# Fitting an antibody to a YlxR domain protein

The surface this antibody covers combines strands, helices and loops, with hydrophobic side chains alongside charged ones. It belongs to a YlxR domain-containing protein from Ferrimicrobium. All structures and binding effects here are computed, not measured.

Target sequence: MMARSRRVVVRMCVGCRQRRPTSQLIRLAWHEDDVRLGAKNGRGAWVCAGSPACVDEALKGGRLSKALRTAISPARLAGLKDSFGA

Starting antibody Fv: VH: QVQLQQSGPRLVRPSQTLSLTCAISGDSITFPLYAWSWIRQSPSRGLEWLGRTYFFRRAQDDYAVSVKSRITVNPDTSRNQFTLQLNSVTPEDTALYYCAREELLSFRSGRIIDYWGQGTLVTVSS VL: QSALTQPASVSGSPGQSITISCTGTSSDIGKYNSVSWYQQHPDKAPKVLLYEVNKRASGVSSRFSGSKSGNTASLTISGLQAEDQADYHCSSRASNKKQVFGGGTKLTVL

Modelled complex:
Amino acid sequence: MMARSRRVVVRMCVGCRQRRPTSQLIRLAWHEDDVRLGAKNGRGAWVCAGSPACVDEALKGGRLSKALRTAISPARLAGLKDSFGA
Amino acid sequence: QVQLQQSGPRLVRPSQTLSLTCAISGDSITFPLYAWSWIRQSPSRGLEWLGRTYFFRRAQDDYAVSVKSRITVNPDTSRNQFTLQLNSVTPEDTALYYCAREELLSFRSGRIIDYWGQGTLVTVSS
Amino acid sequence: QSALTQPASVSGSPGQSITISCTGTSSDIGKYNSVSWYQQHPDKAPKVLLYEVNKRASGVSSRFSGSKSGNTASLTISGLQAEDQADYHCSSRASNKKQVFGGGTKLTVL
Repeated sequence: MMARSRRVVVRMCVGCRQRRPTSQLIRLAWHEDDVRLGAKNGRGAWVCAGSPACVDEALKGGRLSKALRTAISPARLAGLKDSFGA
Repeated sequence: QVQLQQSGPRLVRPSQTLSLTCAISGDSITFPLYAWSWIRQSPSRGLEWLGRTYFFRRAQDDYAVSVKSRITVNPDTSRNQFTLQLNSVTPEDTALYYCAREELLSFRSGRIIDYWGQGTLVTVSS
Repeated sequence: QSALTQPASVSGSPGQSITISCTGTSSDIGKYNSVSWYQQHPDKAPKVLLYEVNKRASGVSSRFSGSKSGNTASLTISGLQAEDQADYHCSSRASNKKQVFGGGTKLTVL
């Protein structure tokens, strides 16, 4: 009777700043000189899965670079927008 | 362990629609990092990527130019499957068809096609 | 009409090293590090060997290595063994985000 539901891990989307279960988010990390998806190690940031608008917001004003503590070149930011943006 | 299990007809008549199904076990079609694709192989053309679907980003589904007017790839979350529909087939569509998982590893370097179905040899003939 | 050009066949003896080339254009090989290599034994599905030019997939022997120069990627197999006899396919994500494959190379171990 004391079976509890598993603890839901919640993180904030750097785009829309809403907290969501990690099953609804994509983790971005700086690793191997690139922005990596789903990486297990390193400093991470989260964005809503399936939300091009959240990706676009995360790419503005150095928000993603600040969250990952690394300078991300304009060419790489354009690639992120092209892969996930609106 | 991720496994992709294919099913569908092995003989299709010209002008009909080829329909194949790929069932996913050990993984969920709803995972946001993956695309699900179909690839075919023939002696004359080797491996040929046909297209991919995303559960979360259906607007970014994409298809090879050679088939894009005739092809649809559709996810089915209720059965954890995805399908290939290729319309108006001709004998040139005779091939060994594979379903596969594409994982996006980074935005710069591209993708890995890390799990493949067992293959279905489809003959298009009268 | 493969997008990437591979030799149709190569051969080698046990213990030798062999190299399989994969040539494309700037937009599919030269500009990005998106080349992958797949091994396919008879009547089996392809299995990924290398990705991102030179990274080995899990469980792949260090005898397999990859490199790229200009618009040409290379797969090198050192210490050739009988079980390496298979078809080898290169692939890349082109600049239009579509996947493309080479024509495949049959490796014969003599």

HC and LC mark the antibody's heavy and light chains, each numbered sequentially. The baseline is the best design so far.

## HC p.Leu105Gly

HC p.Leu105Gly makes a better binder: agree or disagree? Disagree; predicted binding is worse. Neither the starting design nor this CDR-H3 variant docks convincingly, so contacts cannot explain the difference.

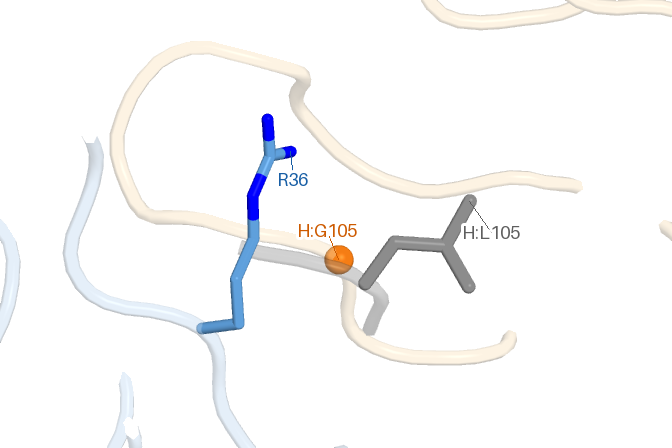
HC p.Leu105Gly near target Arg36, with the old side chain gray, the new one orange and the target blue. In every panel, a dashed line is a polar contact in that particular model; a bond that most other predictions lack is treated as absent in the text.

## HC p.Arg57Ile

Does HC p.Arg57Ile make the antibody less sticky? No, it is predicted to be far stickier, and this variant becomes the baseline. The antibody now finds a defined position, with HC Ile57 in CDR-H2 against target Phe84. A compact hydrocarbon probably suits that ring better than a long, charged arginine.

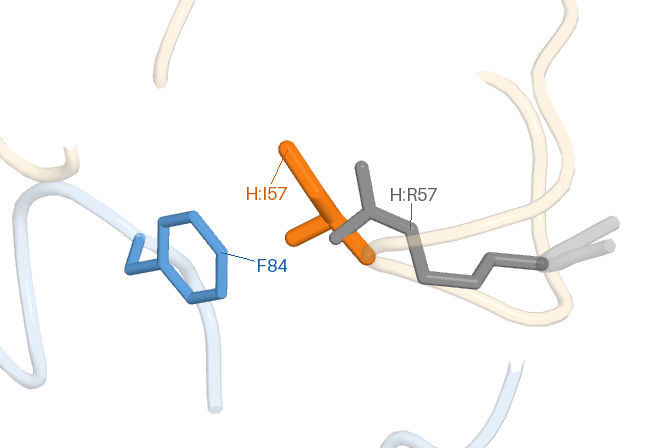
HC p.Arg57Ile by target Phe84, with the old binder overlaid on the new pose.

## HC p.Ala59Gly / LC p.Lys97Arg

Is binding impaired by HC p.Ala59Gly / LC p.Lys97Arg? Not at all; modelled binding is enhanced, and both mutations join the baseline. HC residue 59 gives up a faint contact with target Pro52. In CDR-L3, LC Lys97 lies against target Ser83 and Gly85, whereas arginine keeps Ser83 and hydrogen-bonds to the Asp82 backbone. HC Leu104 also reaches target Phe84. Neither mutation can be credited alone.

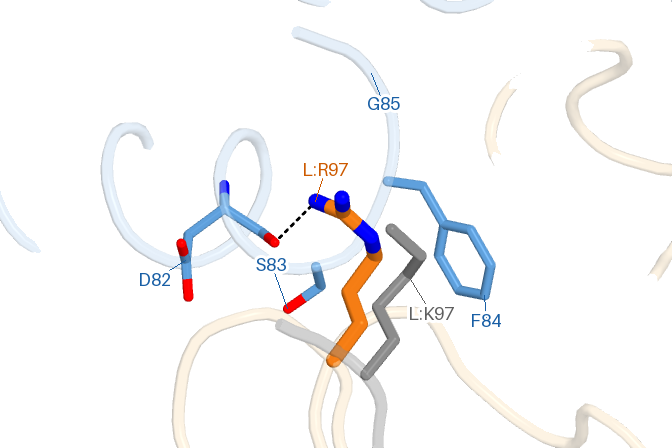
LC p.Lys97Arg with target Asp82, Ser83, Phe84 and Gly85.

## HC p.Ile57Gly

Does HC p.Ile57Gly reduce affinity? Yes, predicted affinity falls sharply. Isoleucine rests against target Pro52 and Phe84, while glycine only grazes Gly50. Removing the side chain probably leaves that hydrophobic patch poorly covered.

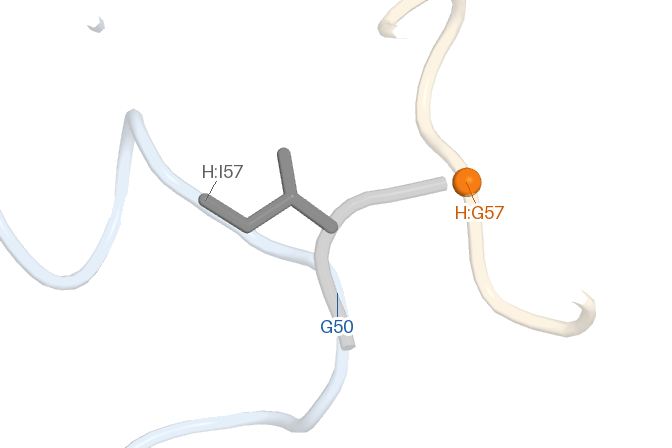
HC p.Ile57Gly by target Gly50, with the old binder overlaid on the new pose.

## HC p.Ile57His / LC p.Arg97Ser

Tighter or looser after HC p.Ile57His / LC p.Arg97Ser? Looser, as modelled. The more polar histidine loses isoleucine's hold on target Pro52 and Phe84, and serine merely brushes Asp82 and Ser83, without arginine's hydrogen bond. The two effects cannot be separated.

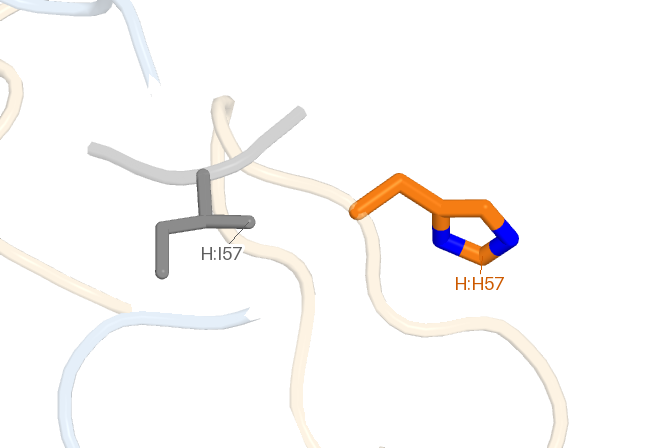
HC p.Ile57His, with the old binder overlaid on the new pose and no target residue close enough to draw.

## HC p.Phe107Val

Would you agree that HC p.Phe107Val improves on the baseline? No; computed binding is worse. This CDR-H3 phenylalanine nestles among target Leu28, Val35, Leu37, Val55, Leu59, Leu80 and Phe84. Valine keeps the backbone hydrogen bond with Val35 but no longer reaches Leu28, Leu37, Val55 or Leu59. Although hydrophobic, it appears too small for the pocket.

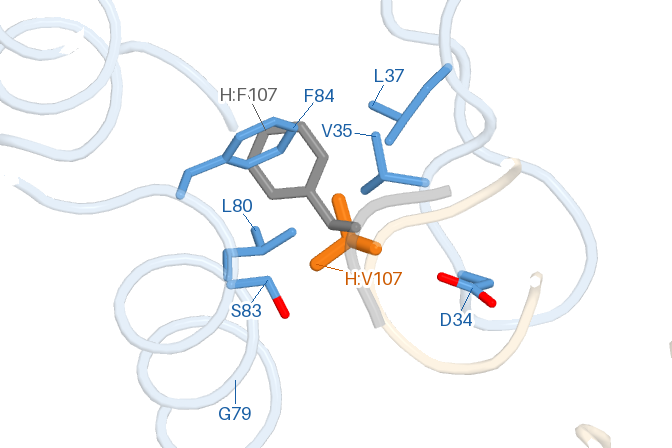
HC p.Phe107Val among target Val35, Leu37, Leu80 and Phe84.

## HC p.Ser106Val

With HC p.Ser106Val, does the antibody become less sticky? Yes, far less, by prediction. Serine hydrogen-bonds to target Asp34 and leans on Arg36; with valine, no reliable docking emerges. Losing the hydroxyl and adding bulk beside these charges probably both hurt.

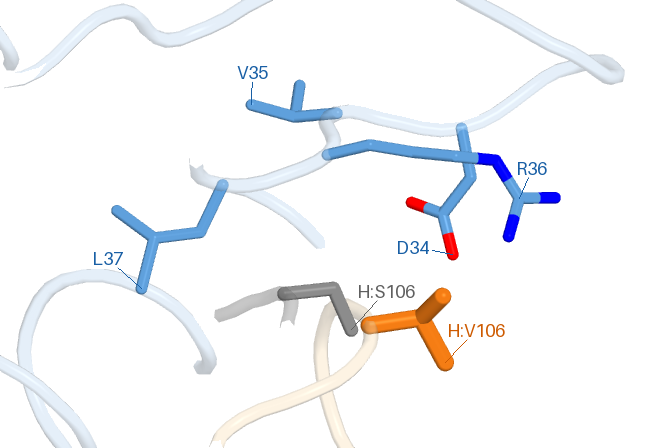
HC p.Ser106Val beside target Asp34 through Leu37.

## HC p.Leu105Asp

Does binding suffer with HC p.Leu105Asp? Yes, predicted binding is severely impaired. The HC Leu105 backbone hydrogen-bonds to target Arg36 and Leu37, but the variant cannot be placed with confidence. Since those bonds use the main chain, aspartate may act indirectly, by disturbing the loop's shape.

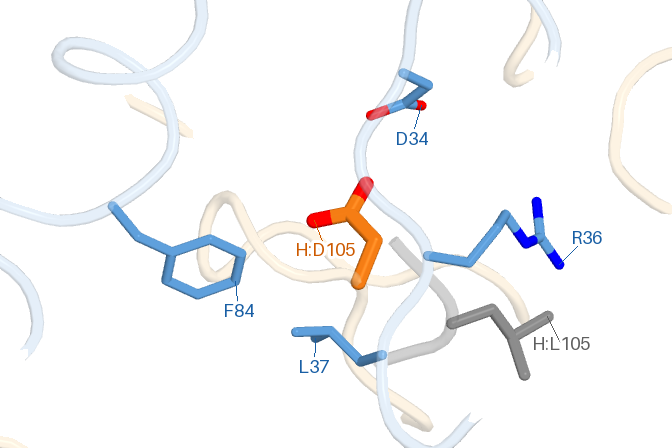
HC p.Leu105Asp overlaid on the earlier pose, near target Asp34, Arg36, Leu37 and Phe84.

## HC p.Leu33Gln / LC p.Arg97Met

Does HC p.Leu33Gln / LC p.Arg97Met lower affinity? Yes, expected affinity drops steeply, and the docking becomes uncertain. In the baseline, HC Leu33 in CDR-H1 covers target Ile26 and Leu37, while LC Arg97 bonds to target Asp82. Polar glutamine may suit that oily patch poorly, though this pair does not isolate it.

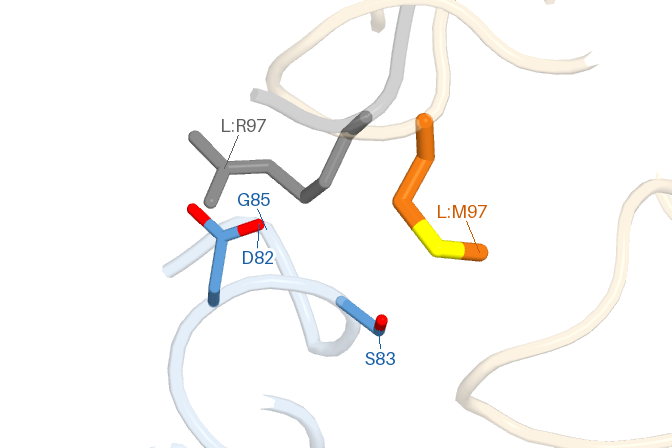
LC p.Arg97Met near target Asp82, Ser83 and Gly85.

## HC p.Arg108Leu / LC p.Tyr32Phe

Is binding tighter or looser after HC p.Arg108Leu / LC p.Tyr32Phe? Neither, really, in the prediction, so the baseline stands. Leucine removes a positive charge near target Arg76, keeps the backbone bond to Asp34 and meets Gly79 and Leu80. LC residue 32, in CDR-L1, trades a glancing contact with target Asp82 for packing against Arg76. These apparently helpful changes bring no net gain.

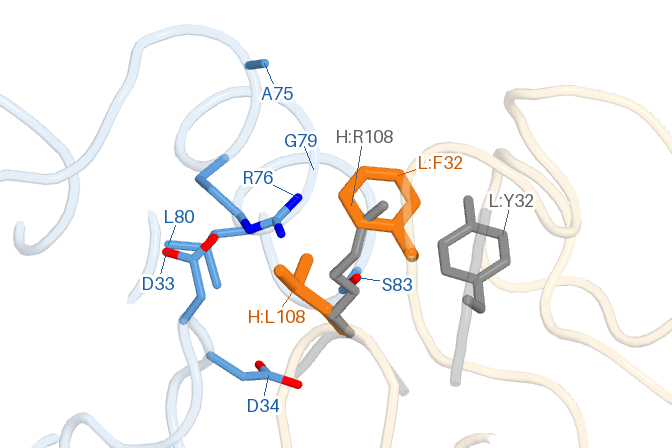
HC p.Arg108Leu / LC p.Tyr32Phe with target Asp34, Arg76, Gly79 and Leu80.

## HC p.Leu105Val / HC p.Ser109Thr

HC p.Leu105Val / HC p.Ser109Thr beats the baseline: agree or disagree? Disagree; modelled binding is far worse. The original backbones bond to target Arg36 and Leu37, and to Asp34, respectively, whereas the variant has no dependable placement. Both replacements branch next to the main chain, and either might strain CDR-H3.

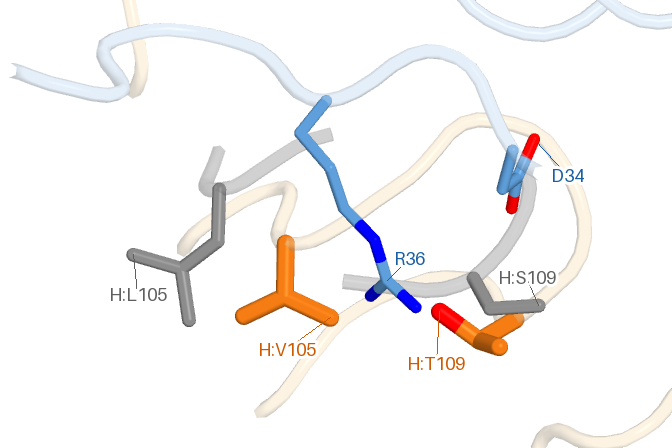
HC p.Leu105Val / HC p.Ser109Thr by target Asp34 and Arg36.

## HC p.Ser109Lys

Is the antibody less sticky with HC p.Ser109Lys? Yes, it is predicted to be much less so. Serine's backbone bonds to target Asp34, and although lysine offers an opposite charge, the variant finds no settled position. This part of the loop may need a small residue.

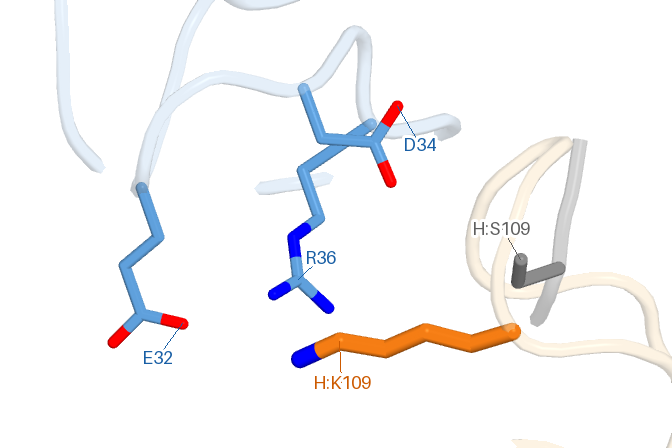
HC p.Ser109Lys near target Glu32, Asp34 and Arg36.

## LC p.Arg97Gly

Is binding impaired by LC p.Arg97Gly? No, computed binding is enhanced, making this the baseline. Glycine surrenders arginine's contacts with target Asp82 and Ser83 and just skims Ala86. HC Phe107 gains a backbone bond to target Asp34, while HC Phe56 leaves target Ile26, Leu37 and Val55. Shedding the long side chain may let CDR-H3 seat better, but the contacts do not settle it.

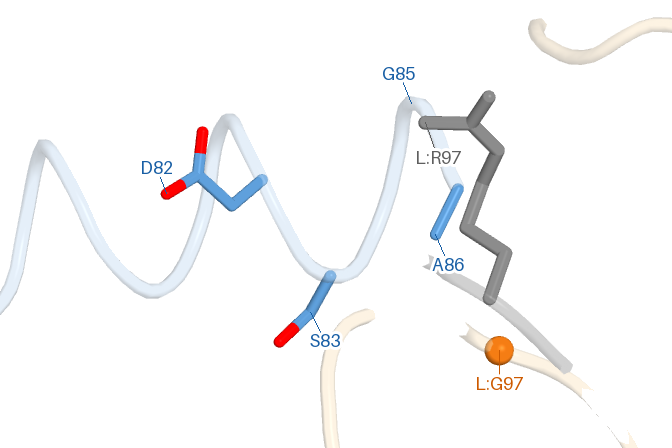
LC p.Arg97Gly with target Asp82, Ser83, Gly85 and Ala86.

## HC p.Phe107Tyr / LC p.Tyr32Thr

Does HC p.Phe107Tyr / LC p.Tyr32Thr reduce affinity? Yes, predicted affinity plunges, leaving no trustworthy docking. HC Phe107 fills the hydrophobic pocket, whereas LC Tyr32 hardly meets target Ser83. Burying a hydroxyl in the pocket is therefore the likelier cause, although the mutations are not separated.

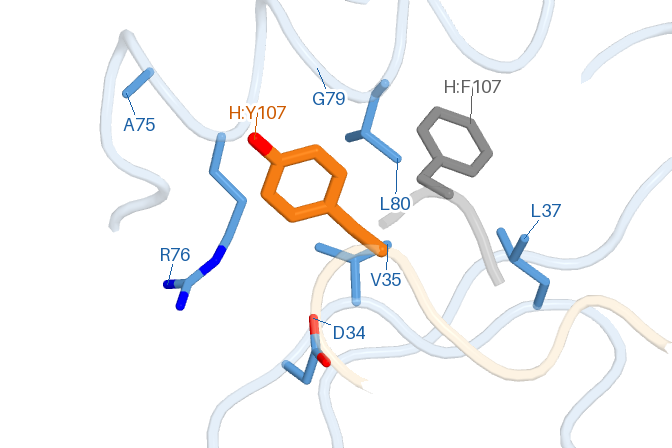
HC p.Phe107Tyr near target Val35, Leu37, Gly79 and Leu80.

## HC p.Ser109Lys with LC Gly97 in place

Tighter or looser when HC p.Ser109Lys is made on the newer baseline? Far looser, as computed. Serine's backbone bond to target Asp34 again gives way to an uncertain complex, so the light-chain change does not make lysine tolerable.

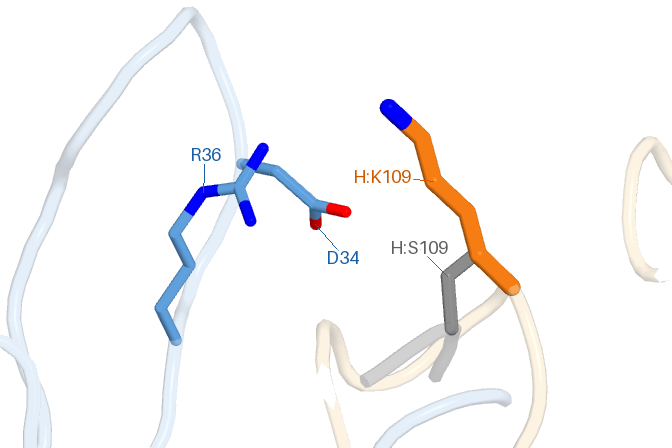
HC p.Ser109Lys beside target Asp34 and Arg36.

## HC p.Ile57Met

Would you agree that HC p.Ile57Met gives a better binder? No; predicted binding is worse. Both side chains touch target Phe84, so the contacts leave this unexplained. Isoleucine's stiffer, branched shape may fit better than flexible methionine.

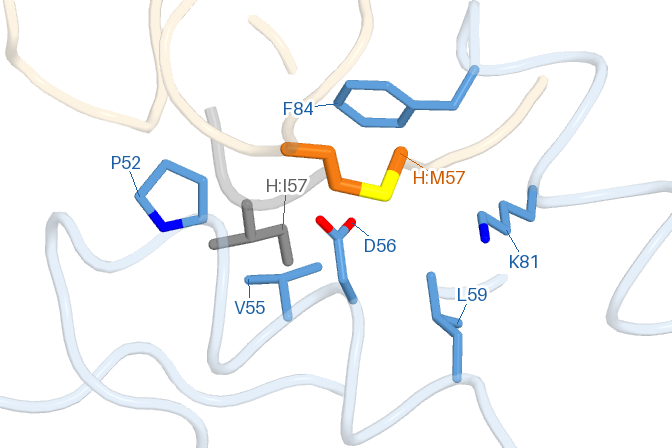
HC p.Ile57Met near target Pro52, Val55, Leu59 and Phe84, with the old binder overlaid on the new pose.

## HC p.Leu104Tyr

Does HC p.Leu104Tyr leave the antibody less sticky? Yes, far less in the model. This CDR-H3 leucine sits against target Leu37 and Phe84, and with tyrosine no clear binding arrangement remains. The larger, hydroxyl-bearing ring probably crowds a snug hydrophobic site.

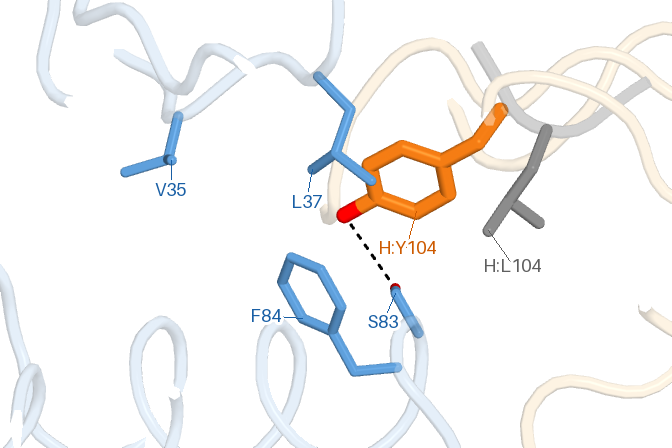
HC p.Leu104Tyr among target Val35, Leu37, Ser83 and Phe84.

## What does this target want from a binder?

The best design carries HC p.Arg57Ile / HC p.Ala59Gly / LC p.Lys97Gly. It is predicted to bind far better than the start, with a confidently modelled interface.

Final sequence: VH: QVQLQQSGPRLVRPSQTLSLTCAISGDSITFPLYAWSWIRQSPSRGLEWLGRTYFFIRGQDDYAVSVKSRITVNPDTSRNQFTLQLNSVTPEDTALYYCAREELLSFRSGRIIDYWGQGTLVTVSS VL: QSALTQPASVSGSPGQSITISCTGTSSDIGKYNSVSWYQQHPDKAPKVLLYEVNKRASGVSSRFSGSKSGNTASLTISGLQAEDQADYHCSSRASNGKQVFGGGTKLTVL

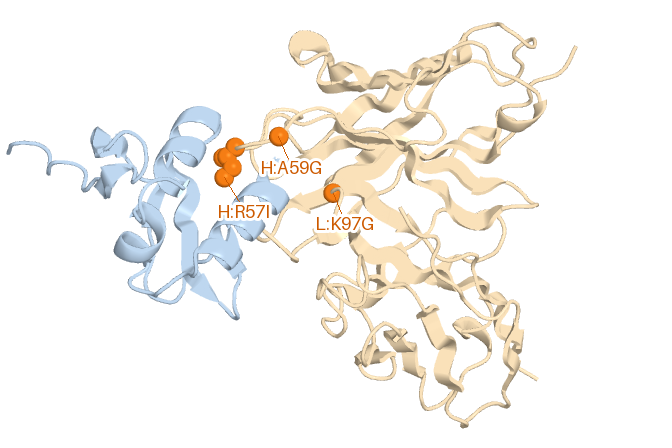
The final complex, with the target pale blue, the binder pale orange and side chains that differ from the start as orange spheres.

The predictions favor a closely fitted hydrophobic center. Phenylalanine at HC 107 fills the pocket lined by target Leu28, Val35, Leu37, Val55, Leu80 and Phe84. Leucine at HC 104 and isoleucine at HC 57 cover target Phe84, while HC Leu33 lies over target Ile26 and Leu37.

They also favor keeping the CDR-H3 backbone paired with the target strand from Asp34 to Leu37, with leucine at HC 105 and serines at HC 106 and 109. HC 108 appears more forgiving, and at LC 97 glycine outperforms arginine despite touching the target less.

They argue against shrinking HC 107, enlarging HC 104 or 109, replacing the HC Ser106 hydroxyl, or putting arginine, glycine or methionine at HC 57. Adding polar groups at HC 33 or 107 also looks unfavorable, though that evidence comes only from paired mutations.